# Fitting a nanobody to elongation factor 1-beta

The surface covered by this nanobody lay on elongation factor 1-beta, a translation factor from TACK group archaea. It comprised an acidic helix, the loop leading into it, and neighbouring strands bearing both hydrophobic and charged side chains.

Target sequence: MGKIGMVFRAILDGERKAIDIVKELKEKLGGLEVEVADYREEPIGFGVSQLMIFLVGPDNEDVSDRVEQILGETKGISSFELDRISRI

Starting nanobody: QVQLVESGGGVVQPGRSLRLSCAASGFTLEIRDMGWYRQAPGKQRELVASIRKQSGKTNYADSVKGRFTISRDNSKNTMYLQMNSLKPEDTAVYYCAKIVKRSNTGLDYYWGQGTQVTVSS

Predicted complex (target, then binder):
């Protein structure tokens, strides 16, 4: 019954503002009981930014599969990696 | 900077055991679907065993079921394959793999370099 925190590092392609990407993610992830607990945009050079996304949701691999699908389908995200996890 | 480094291969006689290790870096192994594959000379690479992210549910190829055990130690970010009762047909290069499900193209694999297992008298 535990929750899992997941920190994703996403590379943005510059086509969309981070706030708009996060709004879309909040909407899509809400149906999975996954909360966007925080986010942080950081420039990484050459006009490219990374978006650190802090998610909290069920410790359930089917949910985490869907989270990654949603991230992969989100316009404006060119790539992403799971940076770390924590049990809450 | 994902890296997978296999170790533990070698030359052994039939009936003996080996334990393979896959040290992962650049990602958290527990939140990823992982597997052991093998490729014998002249054959296609085939799934040997897999372990499901989070729950750790395991699956095995019929040819190894009951003899091989996949496991992971999340504190060491390492996956293992315990191979018991080895047979000559188990001779192959063994690869660990990170398996990533893509929404529209199926599966992507990140492979280690492989470790040779040779079973012969």
């Amino acid at each position: 019954m535990g929750k899992i925190g997941m920190v994703f590092r996403a590379i943005l392609d510059g086509e969309r503002k981070a706030i708009d990407i996060v709004k879309e993610l909040k909407e899509k992830l809400g149906g999975l009981e996954v909360e966007v607990a925080d986010y942080r945009e950081e420039p990484i050079g050459f006009g490219v930014s990374q978006l650190m996304i802090f998610l909290v949701g069920p410790d359930n691999e089917d949910v985490s599969d869907r989270v990654e699908q949603i991230l992969g389908e989100t316009k404006g995200i060119s790539s992403f990696e799971l940076d770390r996890i924590s049990r809450i | 900077q994902v890296q997978l480094v296999e170790s533990g291969g070698g030359v052994v006689q039939p009936g003996r055991s080996l334990r393979l290790s896959c040290a992962a870096s650049g990602f958290t192994l527990e939140i990823r679907d992982m597997g052991w594959y093998r490729q014998a000379p002249g054959k296609q690479r085939e799934l040997v065993a897999s372990i499901r992210k989070q729950s750790g549910k395991t699956n095995y190829a019929d040819s190894v079921k009951g003899r091989f055990t996949i496991s992971r130690d999340n504190s060491k970010n390492t996956m293992y394959l315990q191979m018991n009762s080895l047979k000559p047909e188990d001779t192959a290069v063994y690869y660990c793999a990170k398996i990533v499900k893509r929404s529209n193209t199926g599966l992507d694999y990140y492979w280690g370099q492989g470790t040779q297992v040779t079973v012969s008298s």

Structures and outcomes alike were computed, so a prediction rather than an experiment settled every comparison. Each mutant was made from, and compared with, the best nanobody so far, called the parent. Residues are numbered sequentially along each chain, not by an antibody scheme.

## The binding loops

The first mutant combined K53I and Q54L in CDR2. The starting nanobody could not be placed reliably on the target, so what the lysine and glutamine touched was unknown. The pair was predicted to impair binding and was dropped. The mutant's placement was also uncertain, leaving no contacts to explain the result.

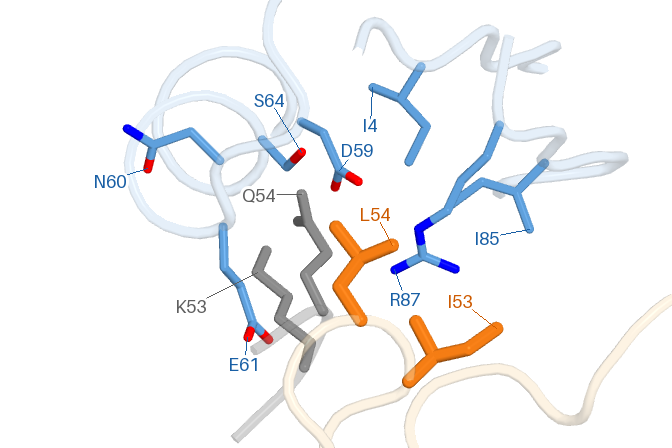
K53I and Q54L are shown with target D59, N60, E61 and S64, with old side chains in gray, new ones in orange and target residues in blue. The close-ups each come from a single predicted structure, whose polar contacts are dashed; the text goes by what most predictions agree on, which may be fewer bonds.

D33Y replaced a CDR1 aspartate whose partners were likewise unknown. The modelled interaction got weaker, and the aspartate stayed. Without a dependable structure of the complex, the cause remained open.

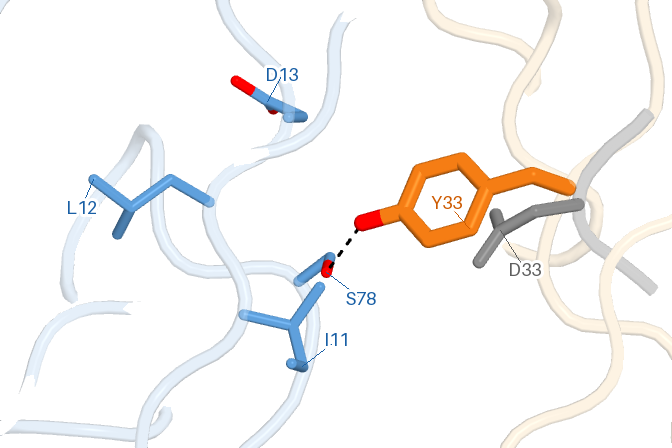
D33Y is shown with target I11, L12, D13 and S78, with the parent overlaid on the mutant's pose.

R32Y in CDR1 came with K101R in CDR3, again at positions with no established contacts. Together they were predicted to improve binding, and this mutant became the parent. The nanobody now took up a well-defined position, with its R101 lying against target E68 and F80 and its Y32 grazing target L82. Arginine's flat, charged tip may have suited a spot between an acid and an aromatic ring, but this comparison could not divide the credit.

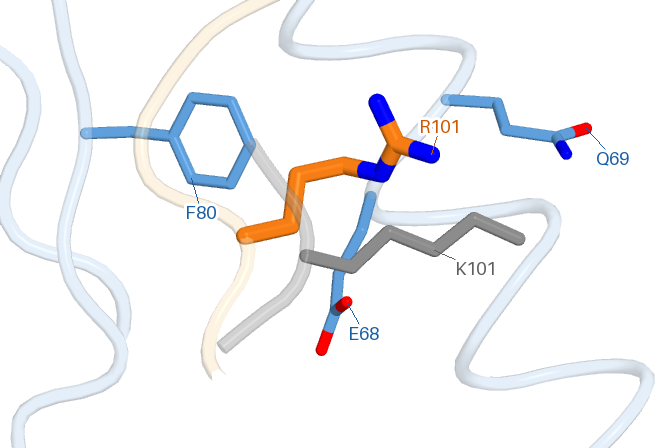
K101R is shown with target E68, Q69 and F80, with the parent overlaid on the mutant's pose.

## Along the target's strands

Y32F removed the hydroxyl from the CDR1 ring that skimmed target L82. The modelled interaction grew stronger, and the mutation was carried forward. The binder's F32 rested more fully on L82, probably because a wholly nonpolar ring was a better neighbour for leucine.

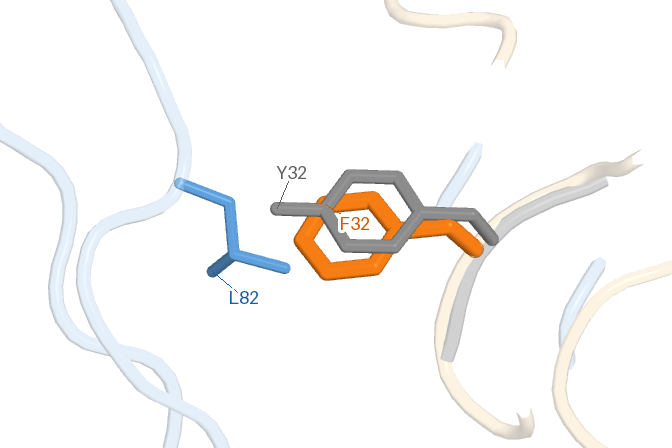
Y32F is shown beside target L82.

In CDR3, R102V was paired with N104R. The binder's R102 had made a backbone-to-backbone hydrogen bond with target F80 and lain against target E81 in a salt bridge, while its N104 touched target G72. Predicted binding was impaired, so the parent stood. Valine kept the backbone bond but lost E81, and the new arginine reached target G72 and E73. Either the branched valine or the bulkier residue at 104 could have been responsible.

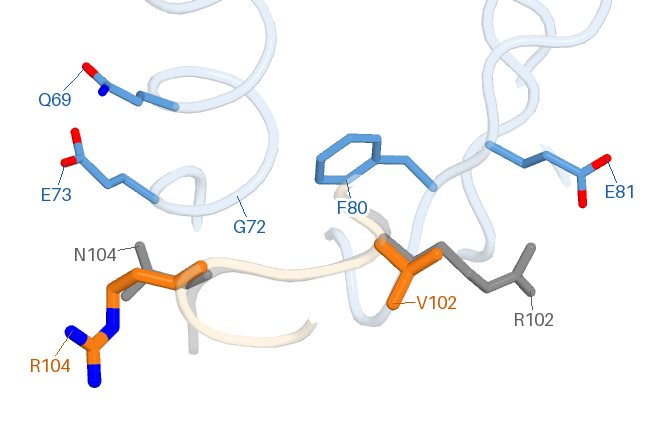
R102V and N104R are shown with target G72, E73, F80 and E81.

I31W enlarged a CDR1 residue that sat against target I85. It was predicted to improve binding greatly, and this mutant became the parent. Tryptophan kept the I85 contact and added target I4 and R87. Its broad ring probably covered nonpolar surface that isoleucine was too small to span.

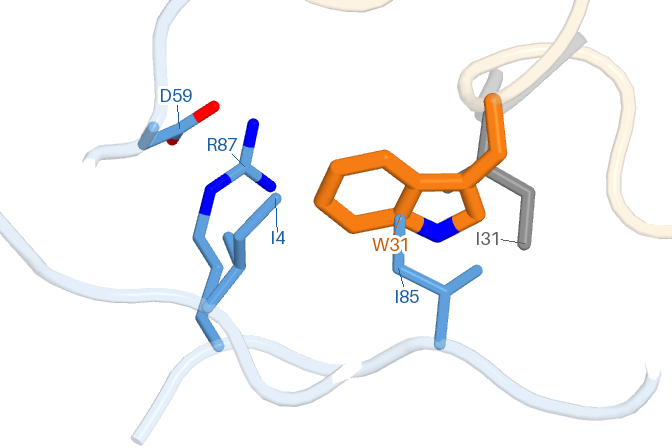
I31W is shown with target I4, D59, I85 and R87.

## Around the acidic helix

Q54Y and S55D changed adjacent CDR2 residues. The binder's Q54 had hydrogen-bonded to target D59 and S64 and leaned on target E61, which also formed a hydrogen bond with the binder's S55. The modelled interaction became far weaker, and neither mutation was kept. No reliable binding position emerged. A bulky ring may have disrupted the hydrogen bonds, and the added acid may have repelled E61.

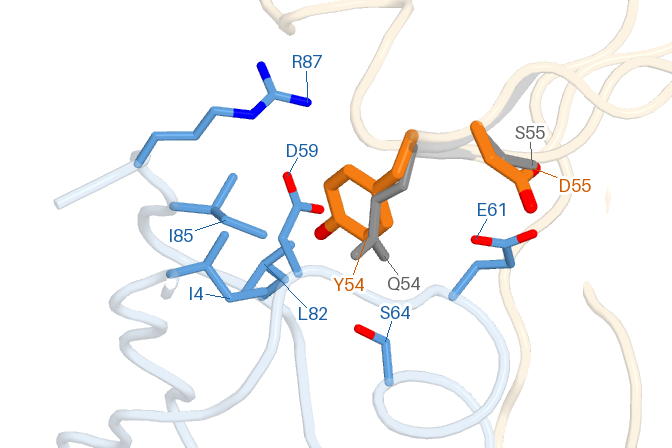
Q54Y and S55D are overlaid on the parent's pose near target D59, E61 and S64.

Another mutant joined R52G in CDR2 to N104R in CDR3. The binder's R52 had touched target E61 and formed salt bridges with target D62 and D65, while its N104 met target G72. Predicted binding fell sharply, and the parent was retained. The mutant's contacts could not be trusted. Glycine cannot form salt bridges, which offered a likely explanation, although N104R may have contributed.

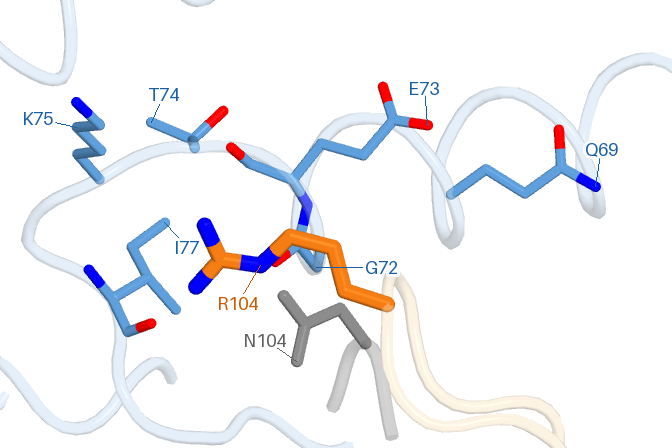
N104R is overlaid on the parent's pose near target Q69, G72 and E73.

R101M exchanged the CDR3 arginine lying on target E68 and F80 for a long, uncharged side chain. This alone was predicted to impair binding severely, so arginine stayed. The nanobody no longer had a clear placement. Length was apparently not enough, and the site probably needed arginine's charge or its flat tip.

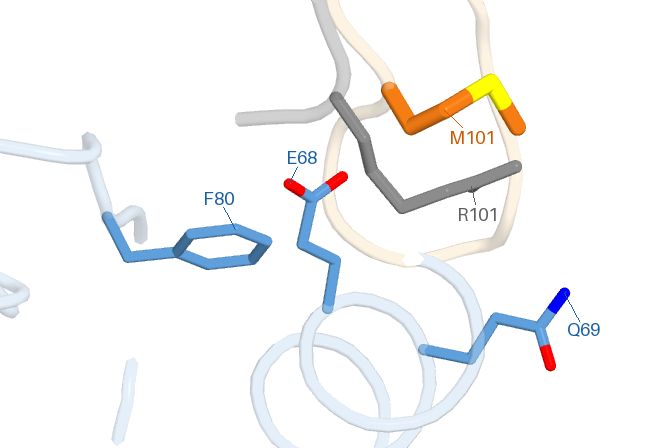
R101M is overlaid on the parent's pose near target E68, Q69 and F80.

K53E reversed the charge of a CDR2 lysine that touched target E61 and made salt bridges to target D65 and E68. The result was a much weaker modelled interaction, and the mutation was discarded. The complex was too uncertain to inspect, but a glutamate among three acids would plausibly turn attraction into repulsion.

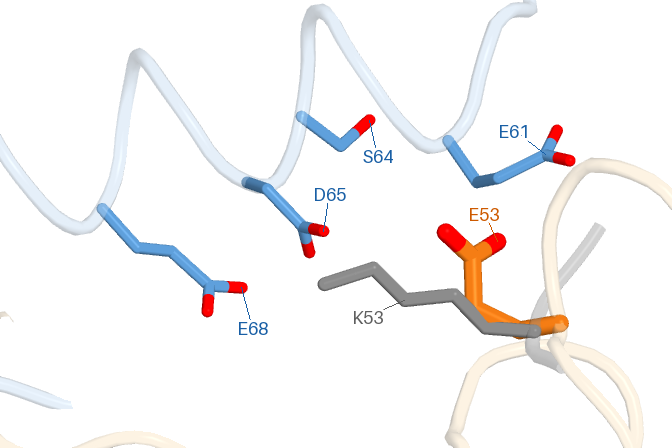
K53E is overlaid on the parent's pose near target E61, S64, D65 and E68.

## Across helix and strand

F32Y and R101G altered the binder's ring on target L82 and its arginine on target E68 and F80. The combination was predicted to impair binding heavily and was set aside. Tyrosine only brushed L82, and glycine scarcely reached E68. Elsewhere, the binder's K53 lost its salt bridge to E68, and its R102 lost both the backbone bond to F80 and the salt bridge to target E81. Tyrosine had already fared less well than phenylalanine, but the wider losses suggested that R101 also helped hold nearby contacts in place.

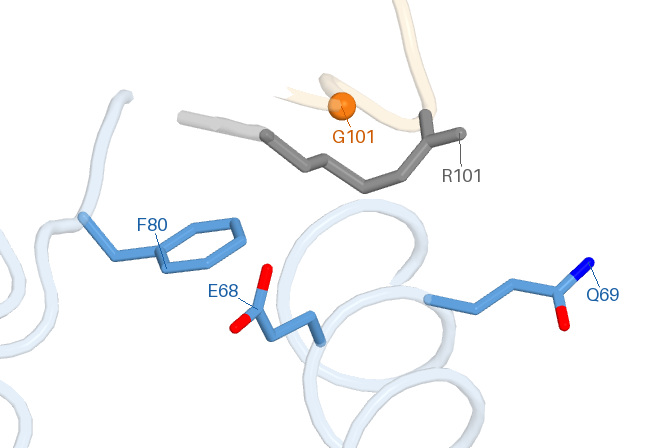
R101G is shown with target E68, Q69 and F80.

S55D, now on its own, replaced the CDR2 serine that hydrogen-bonded to target E61. The modelled interaction weakened greatly, and serine was retained. No trustworthy arrangement of the two proteins remained. Serine can donate a hydrogen bond to glutamate, whereas aspartate would likely repel it, which could have been enough to explain the earlier result with Q54Y.

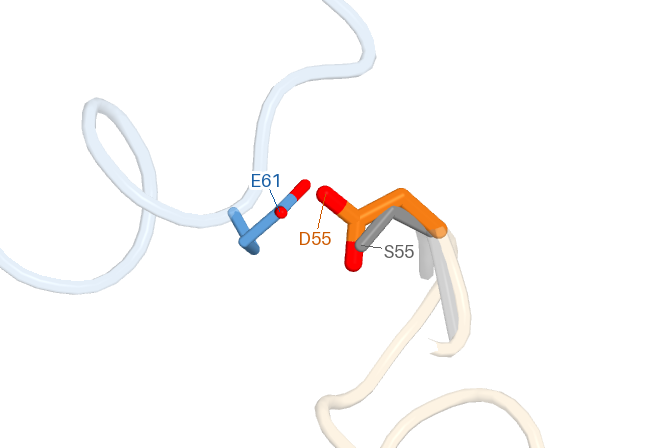
S55D is overlaid on the parent's pose beside target E61.

S55G removed the same hydroxyl from beside target E61, while R101I replaced the arginine against target E68 and F80. A large loss of binding was predicted, and the parent stood. The mutant could not be positioned with confidence. Given the methionine result, losing arginine may have sufficed, so the cost of glycine at 55 was unknown.

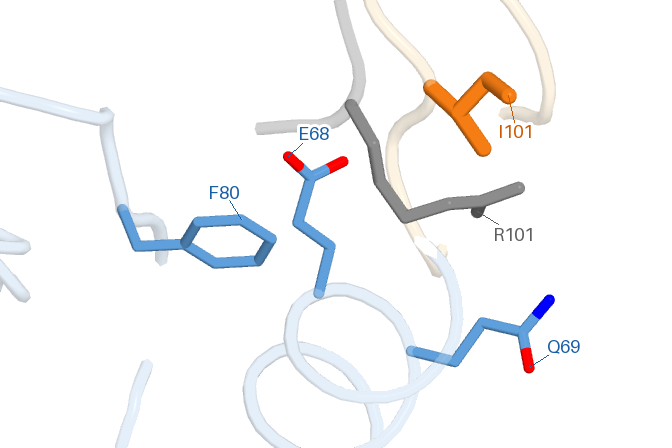
R101I is overlaid on the parent's pose near target E68, Q69 and F80.

R102M changed the CDR3 residue that bonded to the backbone of target F80 and formed a salt bridge with target E81. Predicted binding was essentially unchanged, and the parent was kept. Methionine preserved the backbone bond without the salt bridge, suggesting that this charge pair added little.

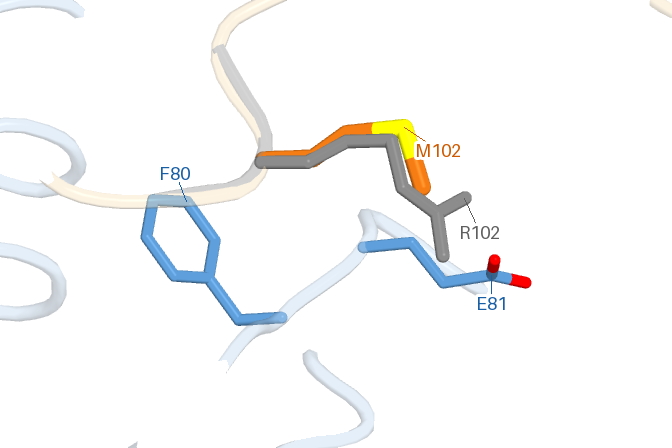
R102M is shown with target F80 and E81.

Q54L put a nonpolar side chain in place of the CDR2 glutamine that hydrogen-bonded to target D59 and S64 and touched target E61. The modelled interaction got weaker, so glutamine remained. Leucine lay against target N60 and E61 but made neither hydrogen bond. The binder's K53 gained a hydrogen bond to S64, while its W31 lost contact with target I4. The new contacts apparently did not make up for those lost.

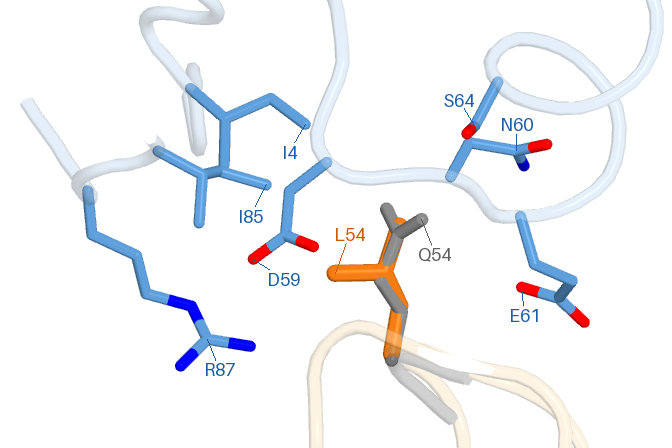
Q54L is shown with target I4, D59, N60, E61 and S64.

R52L and K53D replaced both basic residues at these CDR2 positions. Each had touched target E61, with the arginine bridging to target D62 and D65 and the lysine to target D65 and E68. The mutations were predicted to impair binding greatly and were not carried forward. No dependable contacts could be read, but removing two positive charges and adding a negative one probably set the loop against the acidic helix's own charge.

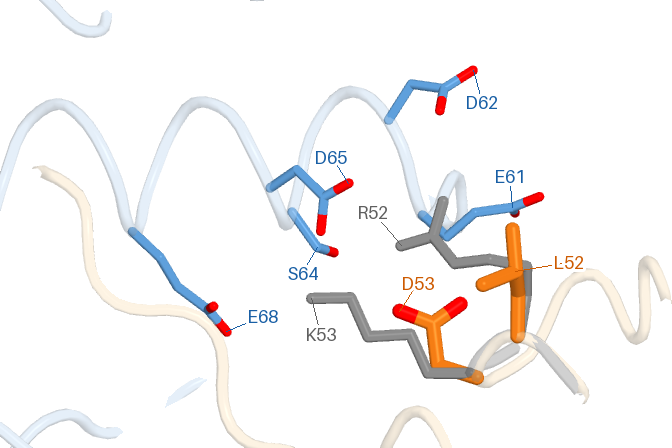
R52L and K53D are overlaid on the parent's pose near target E61, D62, D65 and E68.

R102N put a short, polar residue where the binder's arginine met the backbone of target F80 and the side chain of target E81. The modelled interaction held about steady, and the parent stayed. Like methionine, asparagine kept only the backbone bond. The earlier loss with R102V and N104R therefore probably arose from valine's shape or from position 104, rather than from the missing salt bridge.

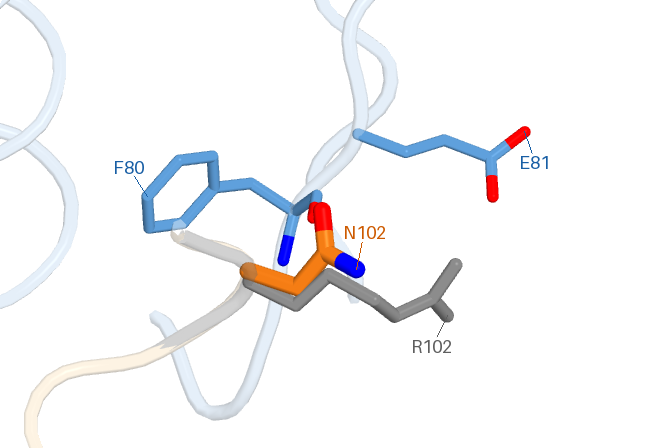
R102N is shown with target F80 and E81.

R52Y and K53H substituted polar rings for the CDR2 pair that touched target E61 and bridged to target D62, D65 and E68. Predicted binding dropped steeply, and the mutant was set aside. Its position on the target was unresolved. Tyrosine is neutral and histidine mostly so, suggesting that hydrogen-bonding groups could not stand in for positive charge, though the rings may also have fitted poorly.

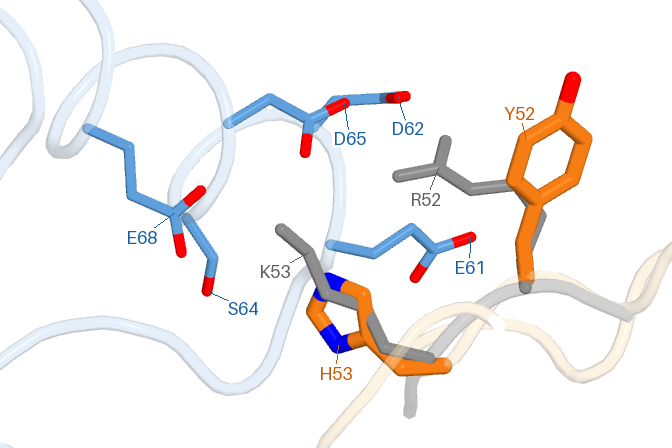
R52Y and K53H are overlaid on the parent's pose near target E61, D62, D65 and E68.

## The whole interface

The best design carried I31W, R32F and K101R relative to the start. It had a confidently modelled interface and was predicted to bind far better than the starting nanobody.

Final sequence: QVQLVESGGGVVQPGRSLRLSCAASGFTLEWFDMGWYRQAPGKQRELVASIRKQSGKTNYADSVKGRFTISRDNSKNTMYLQMNSLKPEDTAVYYCAKIVRRSNTGLDYYWGQGTQVTVSS

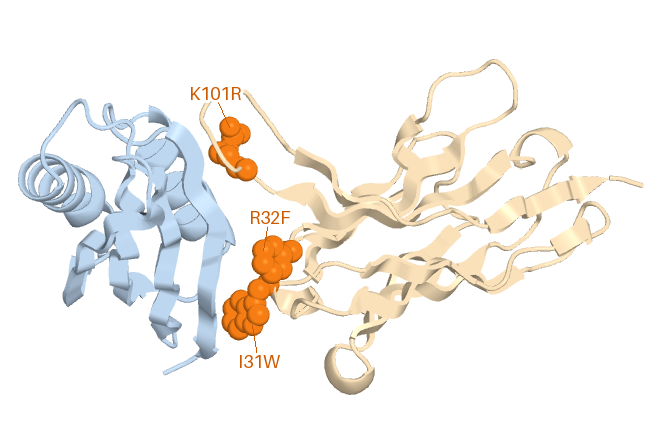
The final complex is shown with the target in pale blue, the binder in pale orange and side chains that differ from the start as orange spheres.

On the target's strands, the predictions favored aromatic residues in CDR1: tryptophan at binder position 31 across target I4, I85 and R87, and phenylalanine rather than tyrosine at 32 against target L82. In CDR3 they favored arginine at 101, spanning target E68 and F80. Binder position 102 bonded to F80 through its backbone and accepted methionine or asparagine.

Along the acidic helix, the predictions favored positive charge from the binder's R52 and K53, with neutral hydrogen-bonding side chains at Q54 and S55. The binder's E30 formed a salt bridge with target R87, its D33 sat near the like-charged target D65, and its N104 touched target G72, but none was tested alone in this complex.

The changes to avoid, by these predictions, were acids at binder positions 53 or 55, loss of the basic pair at 52 and 53, leucine at 54, and uncharged replacements for arginine at 101.